The target is a DUF4286 domain-containing protein from Capnocytophaga, possibly a single domain of it.

Target sequence: MKYIYNVTYHVAPQVAAQWQDWIAERLPQWLKQSHFAQVKILKIHLDHPDSEAFSLQYETEDKEIAARFQAEQELIHRQAIYEQFGEKVLSFGTLLEEKETLVSD

Starting minibinder sequence: SDELRREVFEVLNQNNDGSPAHIERLQSLARRLIESMRRGPRSPYRDYLIRKAEARLAQIDEHVARGDPVPMELIIELFHVMAQAYFAQ

Predicted starting complex, target first:
């Protein structure tokens, strides 16, 4: 059974390039410290370009890894982002559980 | 207003636990944000955001009124439109 901790970021256009570089530089350390097996970086395509949105999806088969991340790491990450970008980056996390995967033949 | 902007930032920049208190906060701030946008400068994009926010809020209100769980998808969609509105201000 797979658990996905999804963190959605909305980034003001004027700092989007800086934020992408900043996050890419830090993500390997964040992944290592969190004990997730992998993280996917997804671009969220919105209807209009007034903000840029991204999803970081941390995947694990261990619910306790996801629970500890939610309890301990997400706040640390949010604080680090706030120190660098202030109110120009919004983030919210959602714990997801994979219920079913359908595969086409 | 600066006060509404801060409150919107705070509600959008936190863990989403899906709790009734969090949902009520989102509903309240979404209504206030829509009202604020209606009083401000108009544009096709801002009008679109108002309509989208109203539609999602109405769906959430319906679930809450029936005592039904609010689908996470509706909460995420409201979050997205509120975030777009926040940066369009």
């Amino acid at each position: 059974m797979k658990y996905i901790y999804n963190v959605t970021y909305h980034v003001a256009p004027q700092v989007a390039a800086q934020w992408q570089d900043w996050i890419a530089e830090r993500l390997p350390q964040w992944l290592k410290q969190s004990h997730f097996a992998q993280v996917k970086i997804l671009k969220i395509h919105l209807d209009h370009p007034d903000s840029e949105a991204f999803s970081l999806q941390y995947e694990t088969e261990d619910k306790e890894i996801a629970a500890r991340f939610q309890a301990e790491q997400e706040l640390i990450h949010r604080q680090a982002i706030y120190e660098q970008f202030g109110e120009k980056v919004l983030s919210f996390g959602t714990l997801l559980e994979e219920k079913e995967t359908l595969v086409s033949d | 207003s600066d006060e509404l902007r801060r409150e919107v930032f705070e509600v959008l920049n936190q863990n989403n636990d899906g709790s009734p208190a969090h949902i009520e906060r989102l509903q309240s701030l979404a209504r206030r944000l829509i009202e604020s946008m209606r009083r401000g400068p108009r544009s096709p994009y801002r009008d679109y955001l108002i309509r989208k926010a109203e539609a999602r809020l109405a769906q959430i209100d319906e679930h809450v009124a029936r005592g039904d769980p609010v689908p996470m998808e509706l909460i995420i969609e409201l979050f997205h439109v509120m975030a777009q509105a926040y940066f369009a201000q």

All structures and changes in binding described here are computed predictions, and none has been measured.

Step 1 introduces p.Gln14Tyr and p.Gln84Phe into the starting design. This variant's engagement with the target likely fades sharply. Beforehand, the binder's loop residue Gln14 forms a backbone-to-backbone hydrogen bond with target Ser91, and Gln84, in helix 4, rests against target Leu46. With both glutamines replaced by aromatic residues, the binder cannot be placed reliably. The added bulk may be hard to accommodate, but there are no new contacts to interpret. The starting design remains the running best.

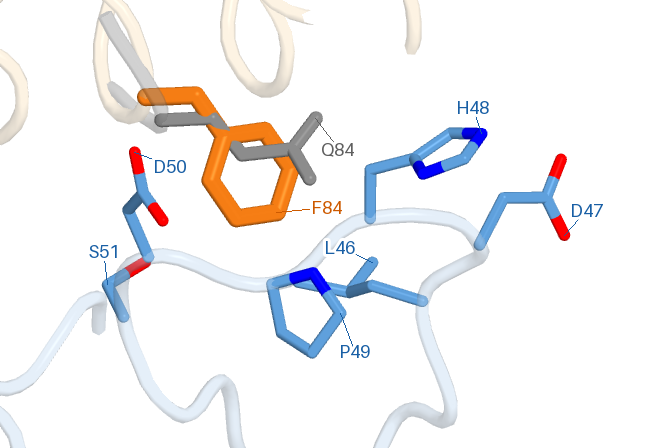
The p.Gln84Phe swap near target Leu46, Asp47 and Asp50, with the old side chain in gray, the new one in orange and target residues in blue. These views use one predicted model apiece and draw its polar contacts as dashes; the text goes by what most predictions agree on, which may be fewer bonds.

Step 2 pairs p.Phe9Leu with p.Phe87Tyr. My guess is that these swaps greatly weaken binding. Phe9, in the binder's helix 1, originally lies against target Tyr82, Glu87 and Leu90, while Phe87, in helix 4, nestles among target His10, Val11, Ala12, Lys88 and Leu90. The variant yields no dependable bound arrangement. A tyrosine hydroxyl could be costly in such close surroundings, although its effect cannot be separated from the loss of the ring at position 9.

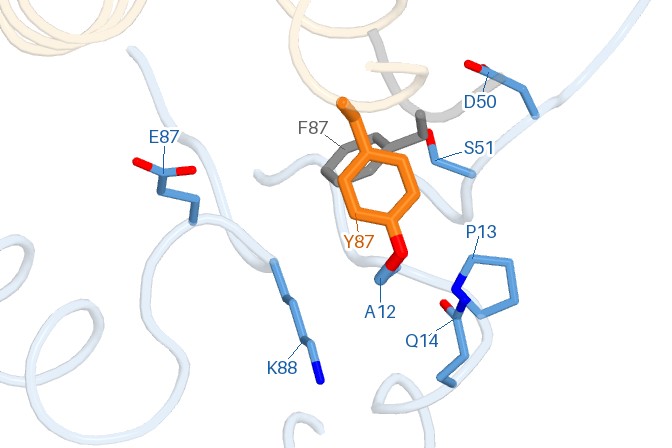
The p.Phe87Tyr swap beside target Ala12, Ser51, Glu87 and Lys88.

Step 3 combines p.Leu12Glu and p.Tyr86Phe. Once they are introduced, the design is predicted to become a weaker binder. Both binder positions, in helices 1 and 4 respectively, touch target Leu90 before and after. Elsewhere, binder Asn16 loses its backbone hydrogen bond to target Gly93, and binder Lys52 loses its salt bridge to target Asp47. A carboxylate is a poor partner for leucine, so the glutamate is a plausible cause, though it is not tested alone.

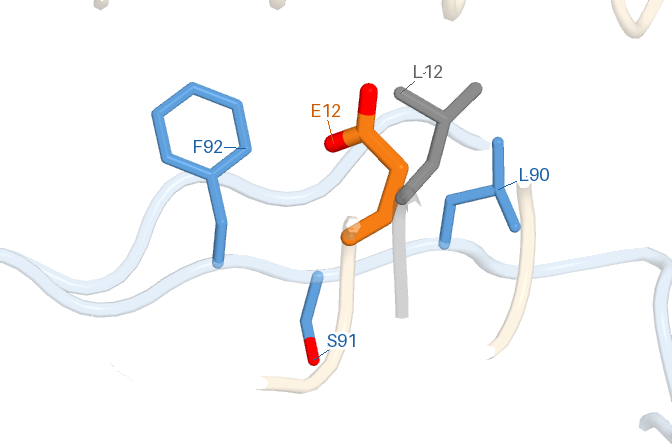
The p.Leu12Glu swap beside target Leu90, Ser91 and Phe92.

Step 4 makes p.His80Glu and p.Phe87Arg, both in helix 4. The variant's hold on the target likely loosens drastically. In the running best, binder His80 hydrogen-bonds to target His10, which binder Phe87 also touches. After the swaps, no trustworthy complex emerges. Both neighbours of this histidine become charged at once, and arginine is probably ill suited to a site that had held a nonpolar ring.

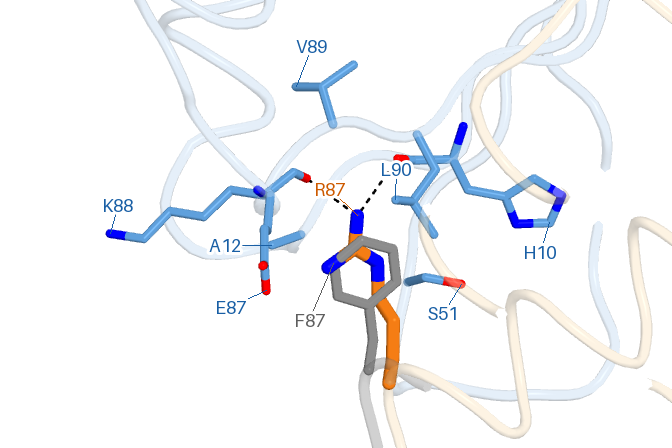
The p.Phe87Arg swap among target His10, Ala12, Lys88 and Leu90.

Step 5 introduces p.Gln14Leu and p.His80Thr. I expect this pair to weaken binding. Binder residue 14 gives up its backbone bond to target Ser91 and only grazes target Arg78. Thr80 loses the hydrogen bond to target His10, perhaps because it is too short, and merely brushes target Phe92. The binder's Asn16 also releases target Gly93. A new salt bridge between binder Arg5 and target Glu87 apparently fails to make up for these losses.

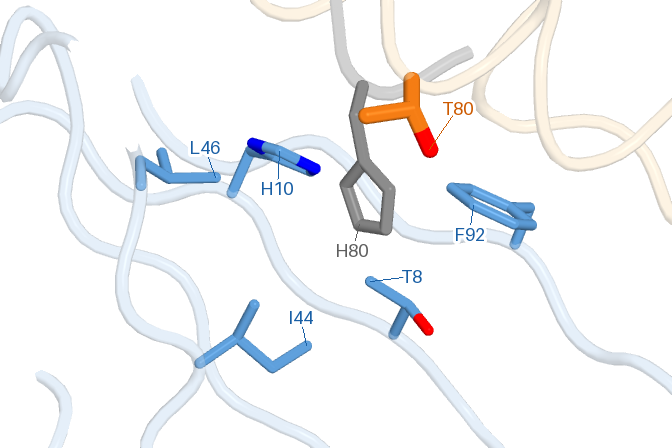
The p.His80Thr swap near target Thr8, His10, Ile44 and Phe92.

Step 6 pairs p.Lys52Leu with p.Ala88Arg. With these in place, the design is modelled as a weaker binder. Lys52, in the binder's helix 3, had formed a salt bridge with target Asp47, whereas leucine finds no lasting partner. Near the end of helix 4, Arg88 reaches target Asp50 and forms a salt bridge where alanine had no stable contact. The two ion pairs on this acidic loop appear not to be interchangeable, though the contacts do not show why.

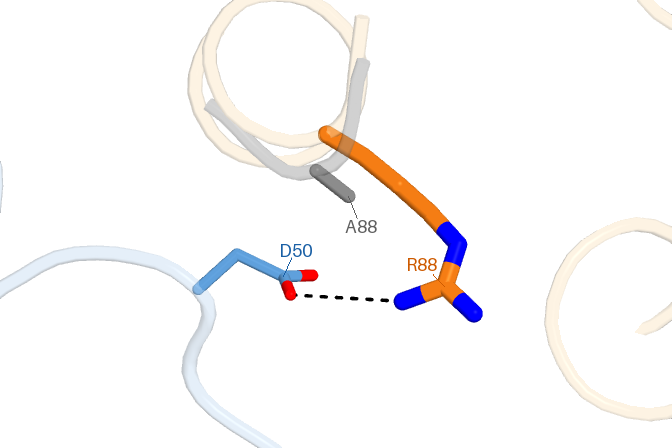
The p.Ala88Arg swap beside target Asp50.

Step 7 combines p.Phe9Thr and p.Asn15Gln. This variant's engagement with the target likely fades. Binder Thr9 still meets target Glu87 and Leu90 but no longer reaches Tyr82. In the binder's loop, the longer Gln15 hydrogen-bonds to the backbone of target Gln70, whereas asparagine had bonded to Arg78. Binder Asn13 stops leaning on target Arg78 and Leu90, and Asn16 loses its backbone bond to Gly93, suggesting that the loop sits less well.

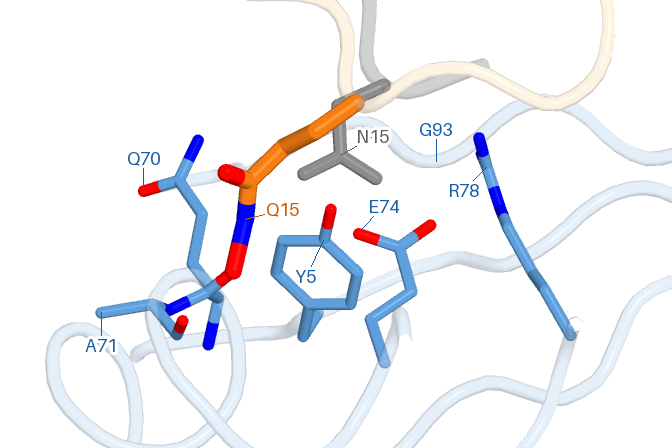
The p.Asn15Gln swap near target Tyr5, Gln70, Glu74, Arg78 and Gly93.

Step 8 makes p.Phe9His and p.Phe87Leu. My guess is that binding weakens. Binder His9 retains the old ring's contacts with target Tyr82, Glu87 and Leu90. Binder Leu87 keeps most of its neighbours but loses target Ala12, and Asn13 again slips from its snug fit against target Arg78 and Leu90. Leucine may fill the site less completely than phenylalanine, although the more polar histidine could also contribute.

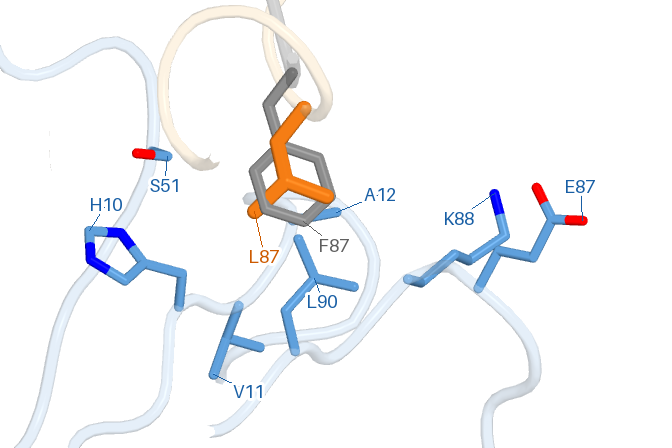
The p.Phe87Leu swap among target His10, Val11, Ala12, Lys88 and Leu90.

Step 9 introduces p.Leu12Ala and p.Ala88Trp. Once both are present, the design is expected to bind less tightly. Binder Ala12 still touches target Leu90, with less nonpolar surface to offer, and Trp88 gains a contact with target Asp50, an unpromising partner for a large ring. The binder's Asn13 and Asn16 lose their hydrogen bonds to the backbone of target Ser91 and Gly93, respectively, which may explain the decline. None of the swaps so far is carried forward.

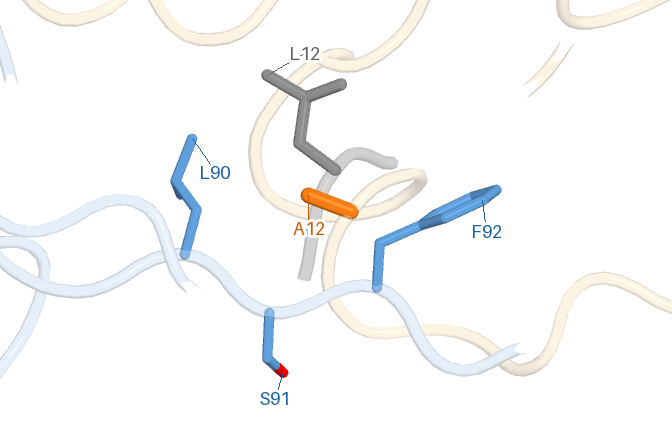
The p.Leu12Ala swap beside target Leu90, Ser91 and Phe92.

Step 10 pairs p.Tyr45Arg with p.Met72Ala. The variant's engagement with the target likely intensifies. Tyr45, in the binder's helix 3, had rested against target His48 and Asp50. Arginine keeps the His48 contact and adds salt bridges to Asp47 and Asp50, matching the loop's negative charge. In helix 4, Ala72 only skims target Thr94 and Leu96, while binder Ile76 comes to rest on Thr94, previously touched by the methionine. Charge pairing is an attractive explanation, but closer seating of the helix may also help. Both swaps enter the running best.

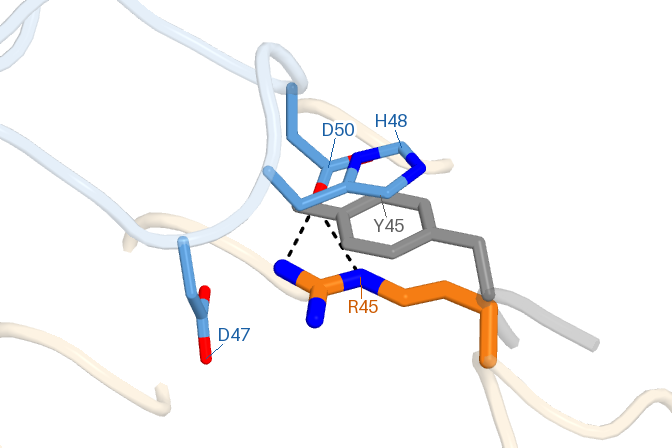
The p.Tyr45Arg swap beside target Asp47, His48 and Asp50.

Step 11 combines p.Phe79Lys and p.Tyr86Phe, both in helix 4. I expect them to strengthen binding greatly. Binder Phe79 had spread over target Thr8, His10, Leu90, Ser91 and Phe92, whereas lysine touches only Phe92. Binder residue 86 loses its hydrogen bond to the backbone of target Glu87 and now makes only glancing contact with Glu87 and Leu90.

These local losses do not explain the gain. Elsewhere, however, binder Leu12 regains target Leu90, Gln14 recovers its backbone bond with target Ser91, and Asn15 hydrogen-bonds to target Tyr5. Helix 4 may now leave more room for the loop to settle. Since p.Tyr86Phe also appears in the unfavorable step 3, its own contribution is uncertain. Both swaps are carried forward.

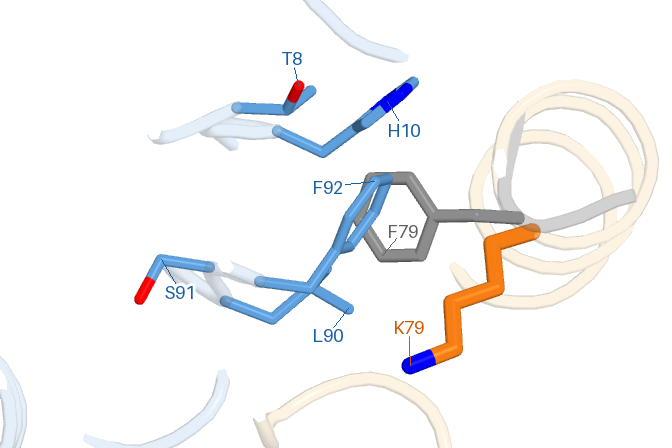
The p.Phe79Lys swap near target Thr8, His10, Leu90, Ser91 and Phe92.

Step 12 makes p.His80Phe and p.Gln84Glu. With these swaps, the design is predicted to be a weaker binder than the running best. Binder Phe80 extends its contacts beyond target His10 and Ile44 to Thr8, Leu46 and Phe92, but cannot keep the hydrogen bond to His10. Binder Glu84 leaves target Leu46 and hydrogen-bonds to Ser51 and the backbone of Asp50, which brings it close to the like charge of Asp50. Repulsion and the lost histidine bond may outweigh the broader contact.

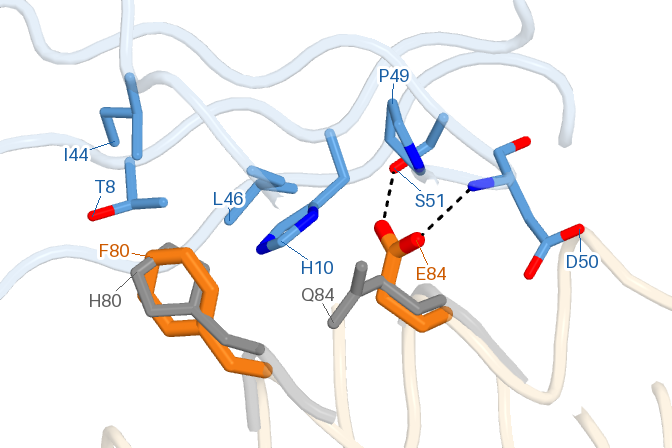
The p.His80Phe and p.Gln84Glu swaps near target His10, Ile44, Leu46, Asp50 and Ser51.

Step 13 introduces p.Arg5Tyr and p.Phe9Lys in helix 1. This variant's engagement with the target likely remains about steady. Binder Arg5 had only brushed target Glu87, and tyrosine makes no persistent contact. Binder Lys9 loses target Tyr82 but lies along Glu87 and Leu90 and forms a salt bridge with Glu87. The ion pair may roughly compensate for the missing ring. The running best is unchanged.

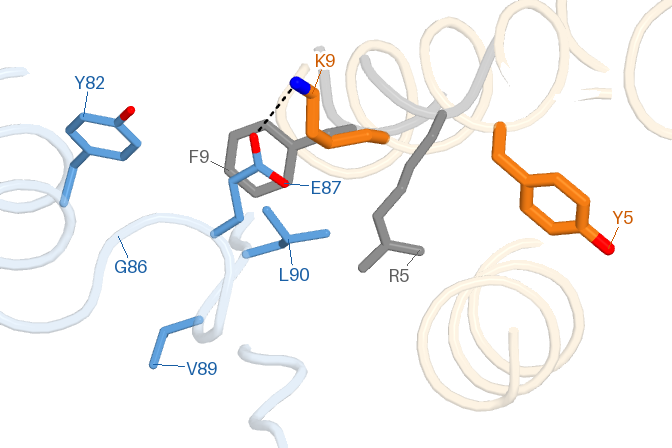
The p.Arg5Tyr and p.Phe9Lys swaps near target Tyr82, Glu87 and Leu90.

Step 14 pairs p.Leu12Met with p.Phe86Lys. My guess is that they weaken binding severely. Binder Met12 touches target Leu90, as leucine did. Binder Lys86 exchanges light contact with target Glu87 and Leu90 for a hydrogen bond to the Glu87 backbone. These modest changes do not account for so large a drop, though two flexible side chains, one of them charged, may cover Leu90 poorly.

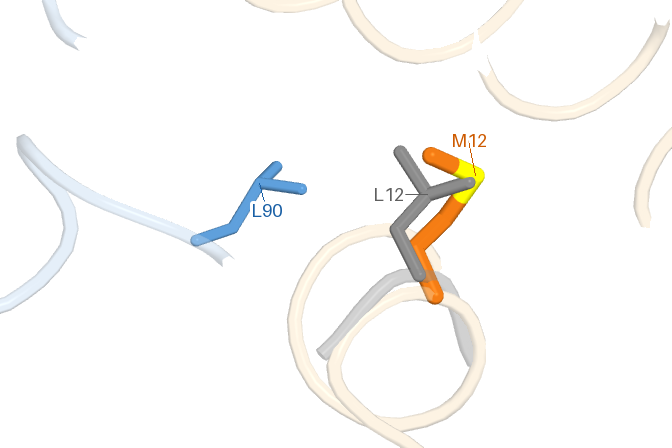
The p.Leu12Met swap beside target Leu90.

Step 15 combines p.Phe9Ser and p.Leu12Ile. Once they are introduced, the design is modelled as neither an appreciably tighter nor a weaker binder. Binder Ser9 loses target Tyr82 and Glu87 and scarcely reaches Leu90. Binder Ile12 keeps Leu90 and adds target Phe92, while binder Phe86 settles more firmly on target Glu87 and Leu90. These neighbours may offset the smaller side chain, and the ring at position 9 appears dispensable here. Neither swap is retained.

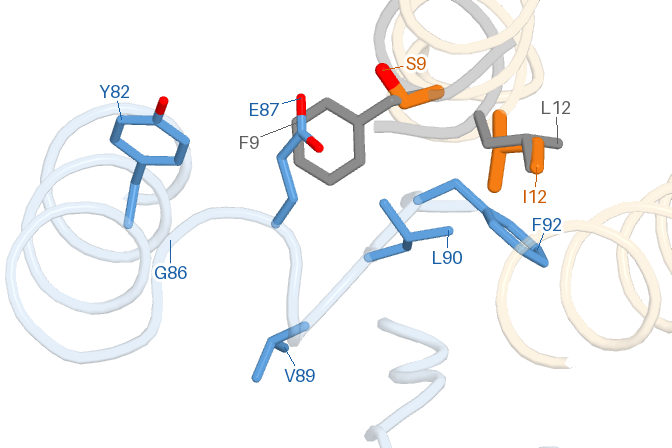
The p.Phe9Ser and p.Leu12Ile swaps near target Tyr82, Glu87, Leu90 and Phe92.

Step 16 makes p.Lys79Arg and p.Ala88Tyr. The variant's grip on the target likely fades markedly. Binder residues 79 and 88 keep their respective partners, target Phe92 and Asp50. The binder's loop, however, loses the backbone bonds from Gln14 to target Ser91 and from Asn16 to Gly93, along with the Asn16 bond to Thr94. Either larger side chain could shift the binder enough to disturb this pairing.

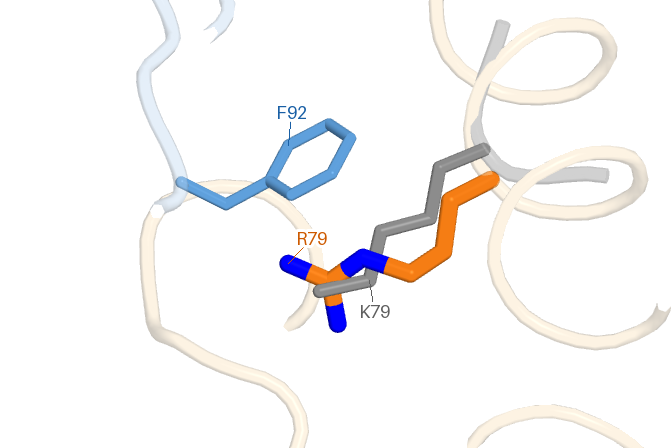
The p.Lys79Arg swap beside target Phe92.

The best design overall comes from step 11 and carries p.Tyr45Arg, p.Met72Ala, p.Phe79Lys and p.Tyr86Phe. It is predicted to bind far better than the starting design, with a confidently modelled interface.

Final sequence: SDELRREVFEVLNQNNDGSPAHIERLQSLARRLIESMRRGPRSPRRDYLIRKAEARLAQIDEHVARGDPVPAELIIELKHVMAQAFFAQ

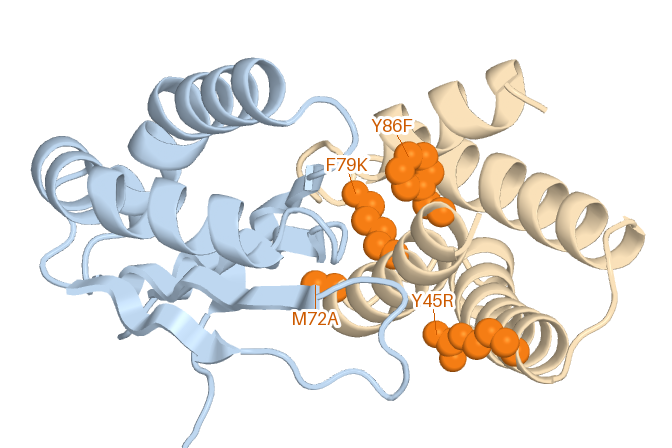
The whole final complex, with the target in pale blue, the binder in pale orange and the side chains that differ from the start as orange spheres.

For this target, the predictions favor a binder that pairs with the strand running from Leu90 to Thr94. The binder's Asn13, Gln14, Asn15 and Asn16 supply hydrogen bonds there and to nearby target Tyr5, Glu74 and Arg78, and loss of the bond to Gly93 repeatedly accompanies weaker predicted binding. Around target Leu90 and Phe92, the favored binder residues are leucine or isoleucine at 12, isoleucine at 76, lysine at 79 and phenylalanine at 86. Beside target His10, they are a hydrogen-bonding histidine at 80 and phenylalanine at 87, and no replacement tried for either is part of an improvement. The acidic loop bearing target Asp47 and Asp50 appears to suit arginine at binder position 45, accompanied by alanine at 72 in helix 4. Position 9 is more permissive, accepting lysine or serine in the pairings tried.

The predictions disfavor variants with an acidic residue at binder position 12, 80 or 84, lysine at 86, arginine at 79, bulky residues at 88, or replacements at 14 and 15. Because every swap is made alongside another, these preferences are inferred from pairs. Overall, a well-seated loop and complementary charge appear to matter more than added side-chain contact.